# Side-chain recognition between a minibinder and a Bacillales globin

A tryptophan, the only one in the target sequence, lies among the phenylalanines and methionines of this binding site, with arginines and a histidine supplying polar character. The target is a globin from Bacillales, possibly one domain of the full protein, and its partner is a 63-residue minibinder.

Target sequence: MLQPFAPDQTPYELIGGAETVQRLVNAFYKRVGQHPDLKPIFPEDLTPVARRQYKFLTQFFGGPPLYSQEYGPPMLRARHMPFPITPKRARAWLSCMSEALEEAGIEEPIRGFLFERLTMTAHHMINTPDDEEAAPRKSIDPGRE

Starting binder sequence: SNGFYPTKEELEELDKMTKEEVAEASSKMSFNKILNAILDLKNPELREALAEKYRDDLIAAFF

Predicted structure:
């Protein structure tokens, strides 16, 4: 999809910046907390993941680098056992995101552009086939072993 | 941070590299540039090499 904005613009600015991203995150996690394929694999308290997602989506849409400022550069050696992301879980994630984009008031053509990039990203996260669902990872409250 | 999106010229430079060179060059890149290279590089083998290297970091950011 061609970019629906000028080279000196960002999706973050065009959708309304921080307030819109916050609405998006709120709408997204409202749905995640009720989705049968996602609720079991997310922590019971969604507040920490919602705060992280706010920072990540802000940065992903071309806003301030809030995620990298807090979590640093990618650190493969610090990773725990991979979270099992199946195609079913990726589709559920994208379904929640699609509805959340609309609820946040993000309009076309920017909405379609963002959703396509999120879709491509989600597919790269798939690491487990549907017929091999591992038990969900335990909540990630402590620093990890 | 090196900015939010790789320029056309930056993508063209990366597309000329081998899988090993791209993976090594990515260590100097911001996460935003790494992610957008995974999405925008023309060579599918280079996209997959980066995605494989950073898949767990993507999962950590999204989930």
């Amino acid at each position: 999809m061609l970019q629906p904005f000028a080279p000196d613009q960002t999706p973050y600015e065009l959708i309304g910046g921080a307030e819109t991203v916050q609405r998006l995150v709120n709408a997204f996690y409202k749905r995640v907390g009720q989705h049968p394929d996602l609720k079991p694999i997310f922590p019971e308290d969604l507040t920490p993941v919602a705060r992280r997602q706010y920072k990540f989506l802000t940065q992903f849409f071309g806003g301030p680098p809030l995620y990298s400022q807090e979590y640093g550069p990618p650190m493969l050696r610090a990773r725990h056992m991979p979270f099992p992301i199946t195609p079913k879980r990726a589709r559920a994630w994208l379904s929640c995101m699609s509805e959340a984009l609309e609820e946040a008031g993000i309009e076309e053509p920017i909405r379609g552009f963002l959703f396509e990039r999120l879709t491509m990203t989600a597919h790269h996260m798939i690491n487990t086939p549907d017929d091999e669902e591992a038990a969900p990872r335990k909540s990630i409250d402590p620093g990890r072993e | 941070s090196n900015g939010f999106y790789p320029t056309k010229e930056e993508l063209e430079e990366l597309d000329k590299m081998t899988k090993e060179e791209v993976a090594e060059a990515s260590s100097k890149m911001s996460f935003n540039k790494i992610l957008n290279a995974i999405l925008d590089l023309k060579n599918p083998e280079l996209r997959e090499a980066l995605a494989e290297k950073y898949r767990d970091d993507l999962i950590a950011a999204f989930f």

All structures and outcomes here come from computation, and none has been measured experimentally.

The binder meets the globin mainly through its third and fourth helices, joined by an N-terminal loop and its last residue. Each trial modifies the current lead, the best design so far, and substitutions are carried forward only when they improve on it.

## Trial 1. Asp57Phe

Binder Asp57, in helix 4, touches target Pro74, hydrogen-bonds to the Met75 backbone and forms a salt bridge with Arg79. Phenylalanine is predicted to be tolerated, and the lead stays unchanged. The ring gives up both polar links and lies against target Phe56, Tyr67 and Pro74, so added nonpolar contact may offset the loss.

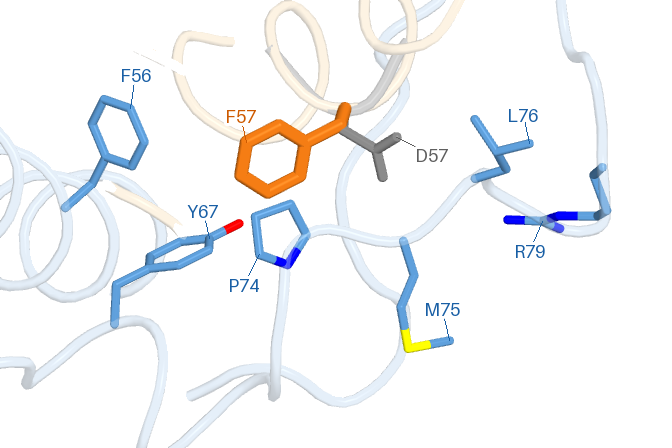
Asp57Phe, with the old side chain gray, the new one orange and target residues, including Phe56, Tyr67, Pro74 and Arg79, blue. Here and below, any dashes link polar atoms that lie close in one sampled model; the text goes by what most predictions agree on, which may be fewer bonds.

## Trial 2. Lys53Leu

Lys53, in binder helix 4, rests against target Leu76. With leucine, the modelled interaction is essentially unchanged, and lysine stays. Leucine meets the same partner, suggesting that either hydrocarbon chain serves and the charge matters little.

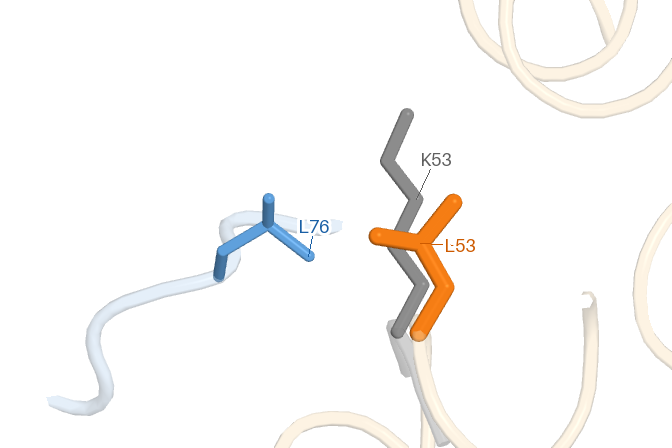
Lys53Leu beside target Leu76.

## Trial 3. Asp40Lys

Binder Asp40, in helix 3, forms a salt bridge with target Arg117. Reversing its charge is predicted to be severely damaging, and aspartate remains. Lysine finds no stable partner on the globin. The likely cost is the loss of an ion pair, compounded by repulsion between two positive groups.

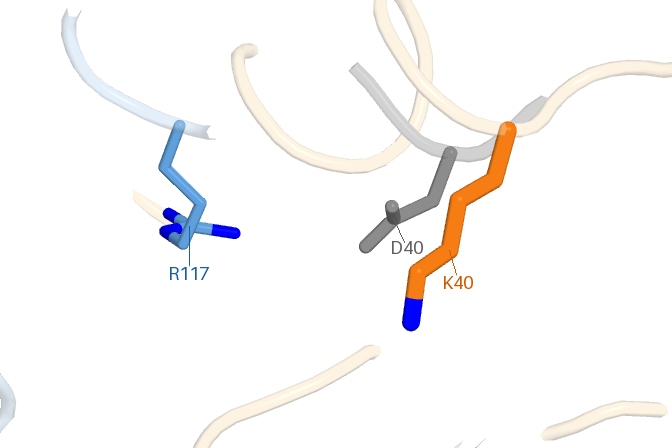
Asp40Lys and target Arg117.

## Trial 4. Leu39Pro/Asp40Leu

In binder helix 3, Leu39 contacts target Phe60, Arg117 and Met120, while Asp40 pairs with Arg117. Replacing both makes the modelled interaction much weaker, and neither change is kept. Proline reaches only Met120, and Leu40 has no lasting contact. The salt bridge is lost again and proline may distort the helix, but these effects cannot be separated.

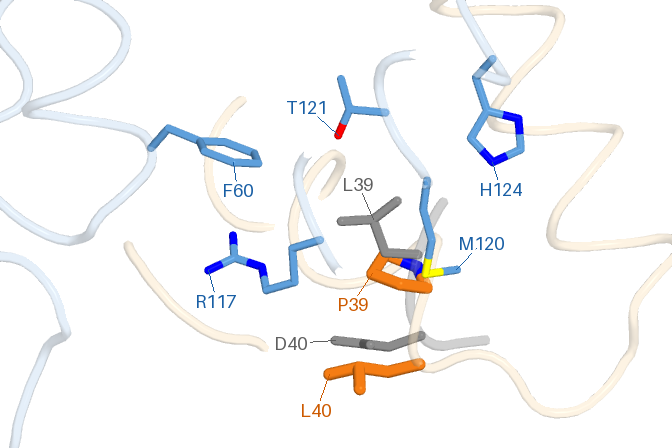
Leu39Pro/Asp40Leu with target Phe60, Arg117 and Met120.

## Trial 5. Tyr5Phe/Asp57Glu

Tyr5, in the binder's N-terminal loop, only grazes target Pro11, Phe60 and Phe113, while binder Asp57 engages Pro74, Met75 and Arg79. The pair is predicted to be tolerated but is not adopted. The new ring meets the target's own Phe5. Binder Glu57 touches Pro74 and Met75 without aspartate's polar links, which again appear dispensable.

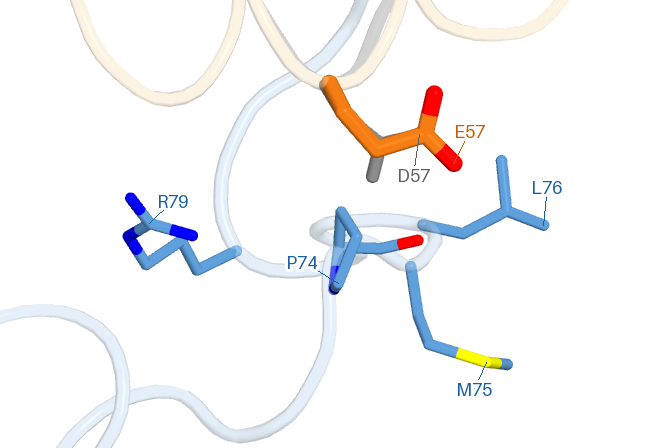
Asp57Glu with target Pro74, Met75, Leu76 and Arg79.

## Trial 6. Phe4Asn/Ile38Phe

The binder's loop residue Phe4 lies over target Gly62 and Gly63, and its Ile38, in helix 3, touches target His124. The modelled interaction gets weaker with this pair, which is discarded. Asn4 hydrogen-bonds to the side chain and backbone of target Gln59, while Phe38 still meets His124. The new bonds may not repay the lost ring, or position 38 may accommodate phenylalanine poorly.

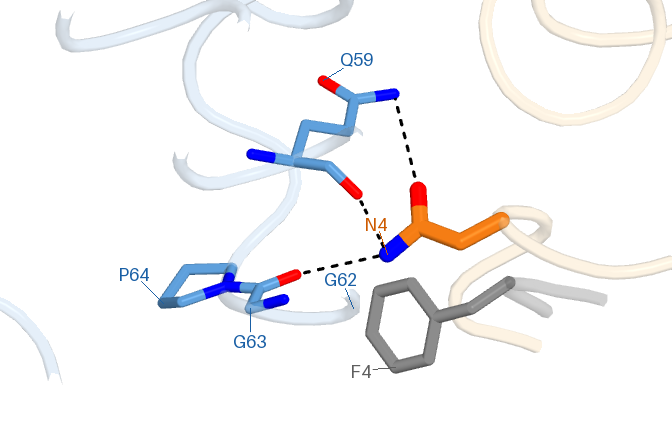
Phe4Asn near target Gln59, Gly62, Gly63 and Pro64.

## Trial 7. Ile38Met

Binder Ile38, against target His124, now changes alone. Methionine is predicted to be advantageous and enters the current lead. It preserves the contact, and its backbone gains a hydrogen bond to His124. A flexible, unbranched side chain may let the helix settle more closely. The binder's N-terminal loop also gains contacts with target Gln3, Pro11 and Phe61.

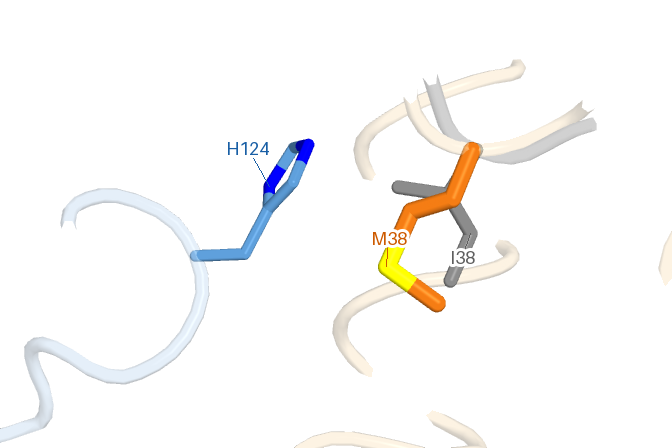
Ile38Met beside target His124.

## Trial 8. Phe62His

Phe62 ends binder helix 4 among target Gln53, Phe56, Trp93, Thr121 and Met125. With histidine, the modelled interaction gets stronger, and the substitution is carried forward. The smaller ring retains Phe56, Trp93 and Met125 and hydrogen-bonds to Gln53. Imidazole probably suits this mixed environment by offering both a flat face and a polar edge.

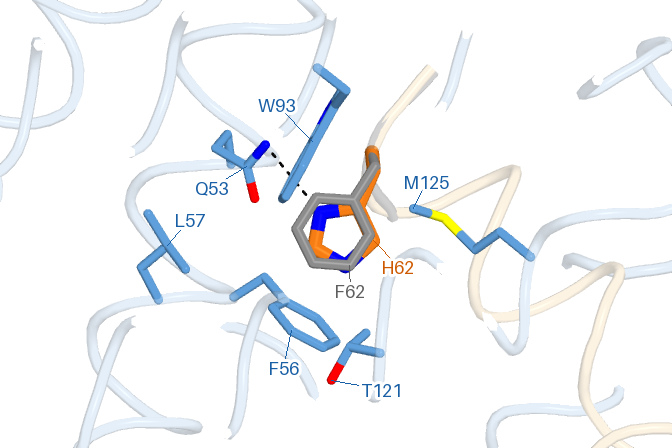
Phe62His among target Gln53, Phe56, Trp93 and Met125.

## Trial 9. Leu58Phe

Binder Leu58, in helix 4, sits against target Met125. Phenylalanine is predicted to be strongly damaging, so leucine stays. The ring still meets Met125, while binder Phe4, Tyr5 and Phe31 lose contacts elsewhere. Its bulk may shift the binder, though the local contacts do not explain so large a penalty.

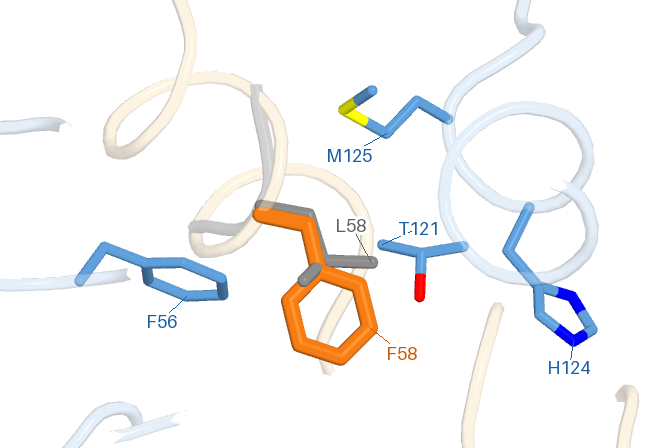
Leu58Phe with target Phe56, Thr121, His124 and Met125.

## Trial 10. Tyr5Trp/Ala60Arg

In the current lead, Tyr5 touches target Gln3, Phe5, Phe113 and Arg117. Binder Ala60, in helix 4, hydrogen-bonds through its backbone to target Arg52. Together the substitutions are predicted to be advantageous, and both are kept.

Trp5 retains tyrosine's partners, adds target Pro7 and Pro11, and hydrogen-bonds to the Gln9 backbone. Arg60 simply preserves the backbone bond. The broad indole and its NH donor offer a plausible explanation, but neither substitution is tested alone.

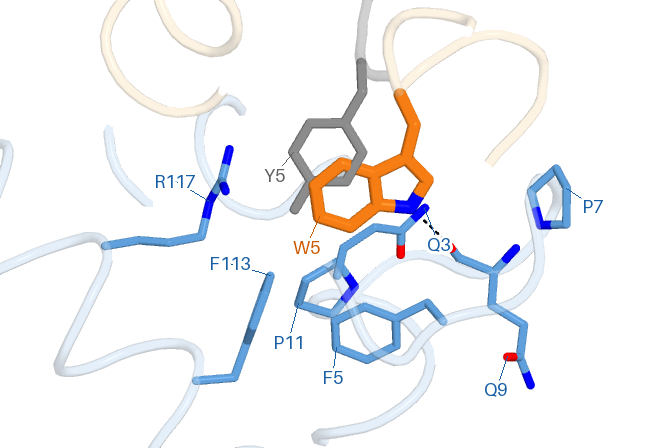
Tyr5Trp among target Gln3, Phe5, Pro7, Gln9, Pro11, Phe113 and Arg117.

## Trial 11. Arg55Glu

From binder helix 4, Arg55 hydrogen-bonds to the backbone of target His124 and Ile126 and lies along Met125 and Asn127. Glutamate makes the modelled interaction far weaker and is rejected. It only brushes this segment, probably because a shorter, negative side chain cannot donate hydrogen bonds to backbone carbonyls as arginine does.

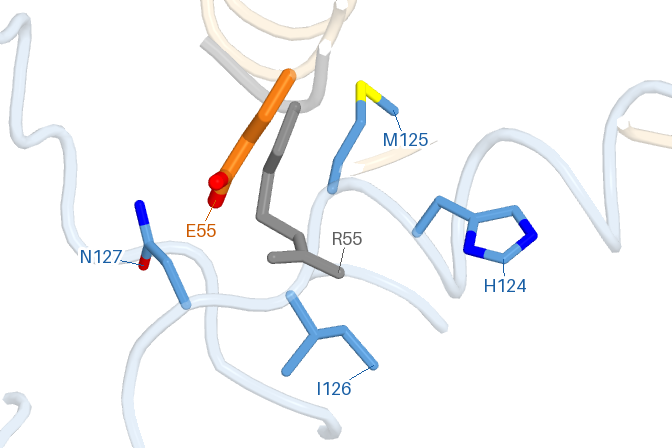
Arg55Glu beside target His124, Met125, Ile126 and Asn127.

## Trial 12. Leu39Phe/Arg47Phe

Binder Leu39 contacts target Phe60, Arg117 and Met120, and Arg47, in binder helix 4, also touches Met120. The double substitution is predicted to be highly damaging, and the lead stands. Both rings keep the old partners, but binder Met38 loses its hydrogen bond to His124, among other shifts. Crowding at 39 or loss of charge at 47 could be responsible.

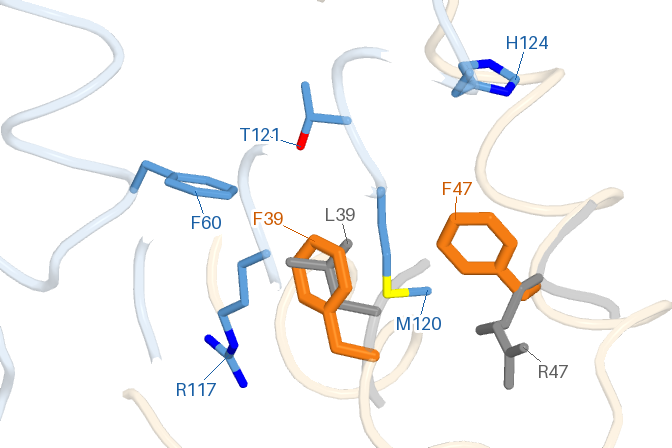
Leu39Phe/Arg47Phe with target Phe60, Arg117, Met120 and His124.

## Trial 13. Arg60Ile/Phe63Tyr

Binder Arg60 bonds through its backbone to target Arg52, while the terminal Phe63 nestles among target Ile41, Phe42, Ile85, Trp93 and Met125. The modelled interaction holds about level, so the lead is retained. Ile60 keeps the backbone bond, and Tyr63 keeps the same neighbours while adding target Phe83. Both substitutions seem to preserve what their positions contribute.

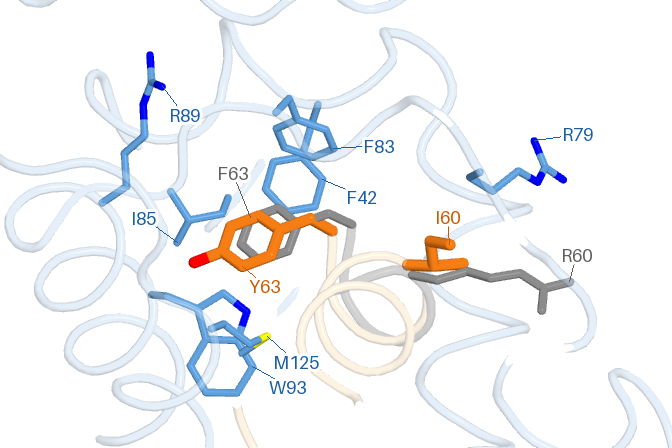
Arg60Ile/Phe63Tyr with target Phe42, Phe83, Ile85, Trp93 and Met125.

## Trial 14. Glu48Leu/Phe63His

Glu48, in binder helix 4, has only marginal contact with target His124, whereas binder Phe63 occupies the hydrophobic cluster around Trp93. This pair is predicted to be damaging and is dropped. Leu48 makes no persistent contact. His63 touches target Phe42, Phe83 and Ile85 but loses Ile41, Trp93 and Met125. A smaller, polar ring probably fills the cluster less well, although Leu48 may share the blame.

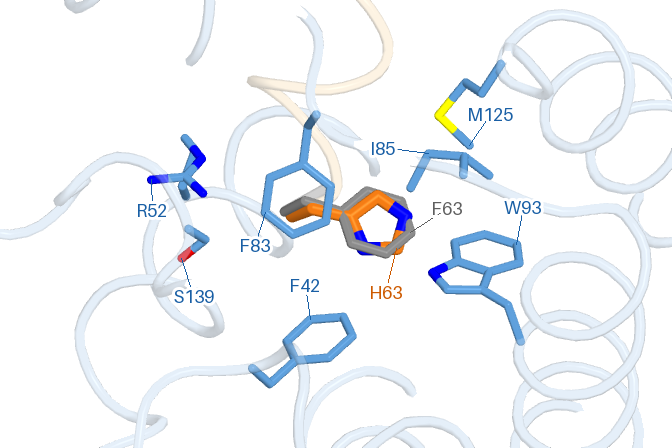
Phe63His with target Phe42, Phe83, Ile85, Trp93 and Met125.

## Trial 15. Asp57Phe

In the current lead, Asp57 touches target Pro74 and bonds to the Met75 backbone, without its earlier salt bridge. Phenylalanine is again predicted to be tolerated and is not adopted. It contacts target Phe56, Tyr67 and Pro74 as before, apparently an even exchange of polar for nonpolar contact.

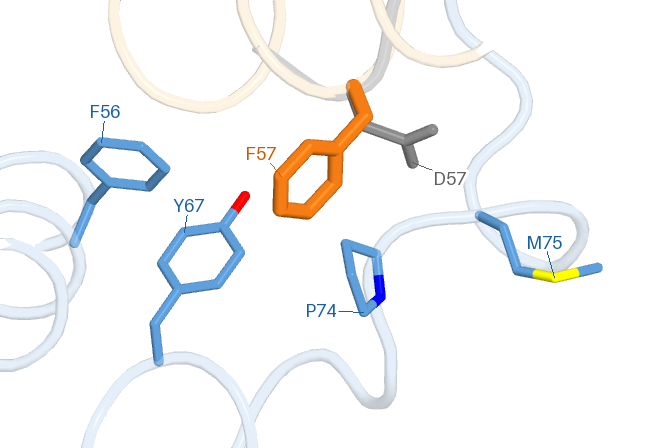
Asp57Phe with target Phe56, Tyr67, Pro74 and Met75.

## Trial 16. Ala51Val

Binder Ala51 presents its methyl group from helix 4 to target His124. With valine the modelled interaction gets weaker, and alanine remains. Valine still touches His124, but the binder's N-terminal loop loses contacts, including the bond from Trp5 to target Gln9. A branched side chain may be too bulky here, and valine also favours helices less.

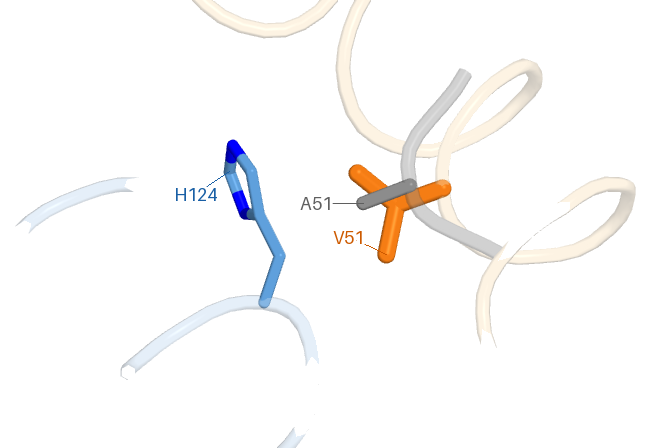
Ala51Val beside target His124.

## Trial 17. Arg60Lys

Binder Arg60 engages target Arg52 through its main chain. Lysine is predicted to be tolerated, leaving the lead as it is. The same hydrogen bond forms, as with alanine and isoleucine, which suggests that the side chain matters little here.

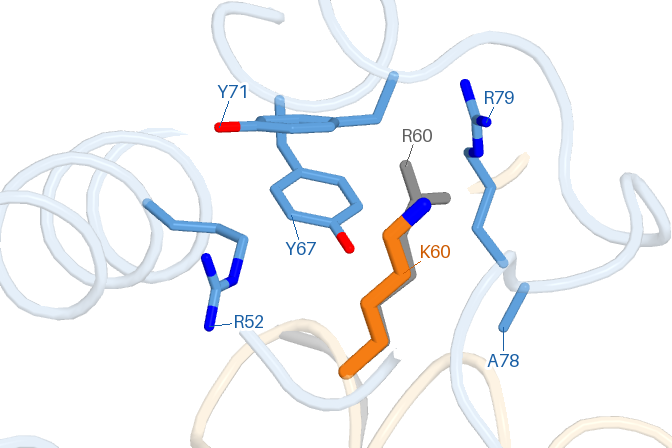
Arg60Lys with target Arg52, Tyr67, Tyr71, Ala78 and Arg79.

## Trial 18. Arg47Glu

Binder Arg47 lies against target Met120. With glutamate, the modelled interaction gets much weaker, and arginine stays. Glu47 leaves Met120 and hydrogen-bonds to target His124, while binder Met38 loses its own bond to that histidine. That loss also accompanies Phe47 in trial 12, so arginine may help maintain the local arrangement.

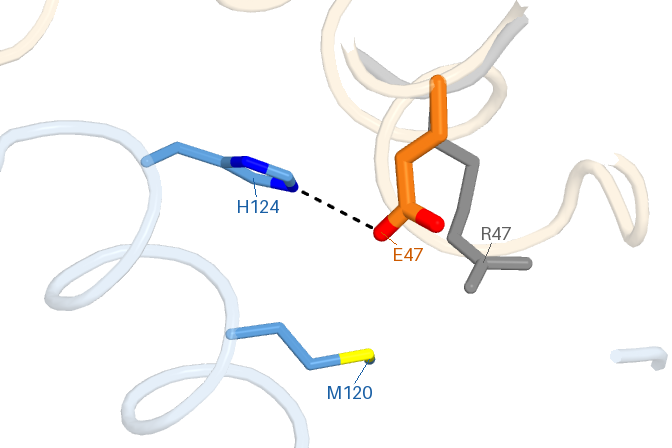
Arg47Glu with target Met120 and His124.

## The resulting design

The best design is the lead from trial 10, carrying Tyr5Trp/Ile38Met/Ala60Arg/Phe62His. Its modelled interaction is far stronger than that of the starting binder, and its interface is predicted with confidence.

Final binder sequence: SNGFWPTKEELEELDKMTKEEVAEASSKMSFNKILNAMLDLKNPELREALAEKYRDDLIRAHF

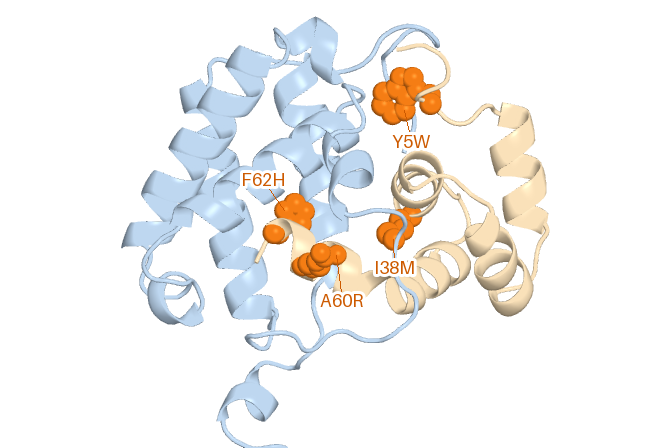
The whole final complex, with the target pale blue, the binder pale orange and the side chains that differ from the start as orange spheres.

## What this globin wants from a binder

The predictions favour an acid at binder position 40 to pair with target Arg117, an arginine at 55 to bond to the backbone of target His124 and Ile126, and another at 47 beside target Met120. Reversing any of these charges is predicted to be very costly.

They also favour rings matched to their surroundings: histidine at binder position 62 to reach target Gln53, and phenylalanine or tyrosine at 63 against target Trp93. Tryptophan at 5 appears to suit the target's N-terminal loop, although the evidence at 5 and 63 comes from paired substitutions.

Near target His124 and Met125, the models prefer flexible methionine at 38, small alanine at 51 and leucine at 58. Extra bulk at 51 or 58 is best avoided, and so, less certainly, are proline and phenylalanine in place of binder Leu39. Positions 53, 57 and 60 are predicted to allow the most freedom.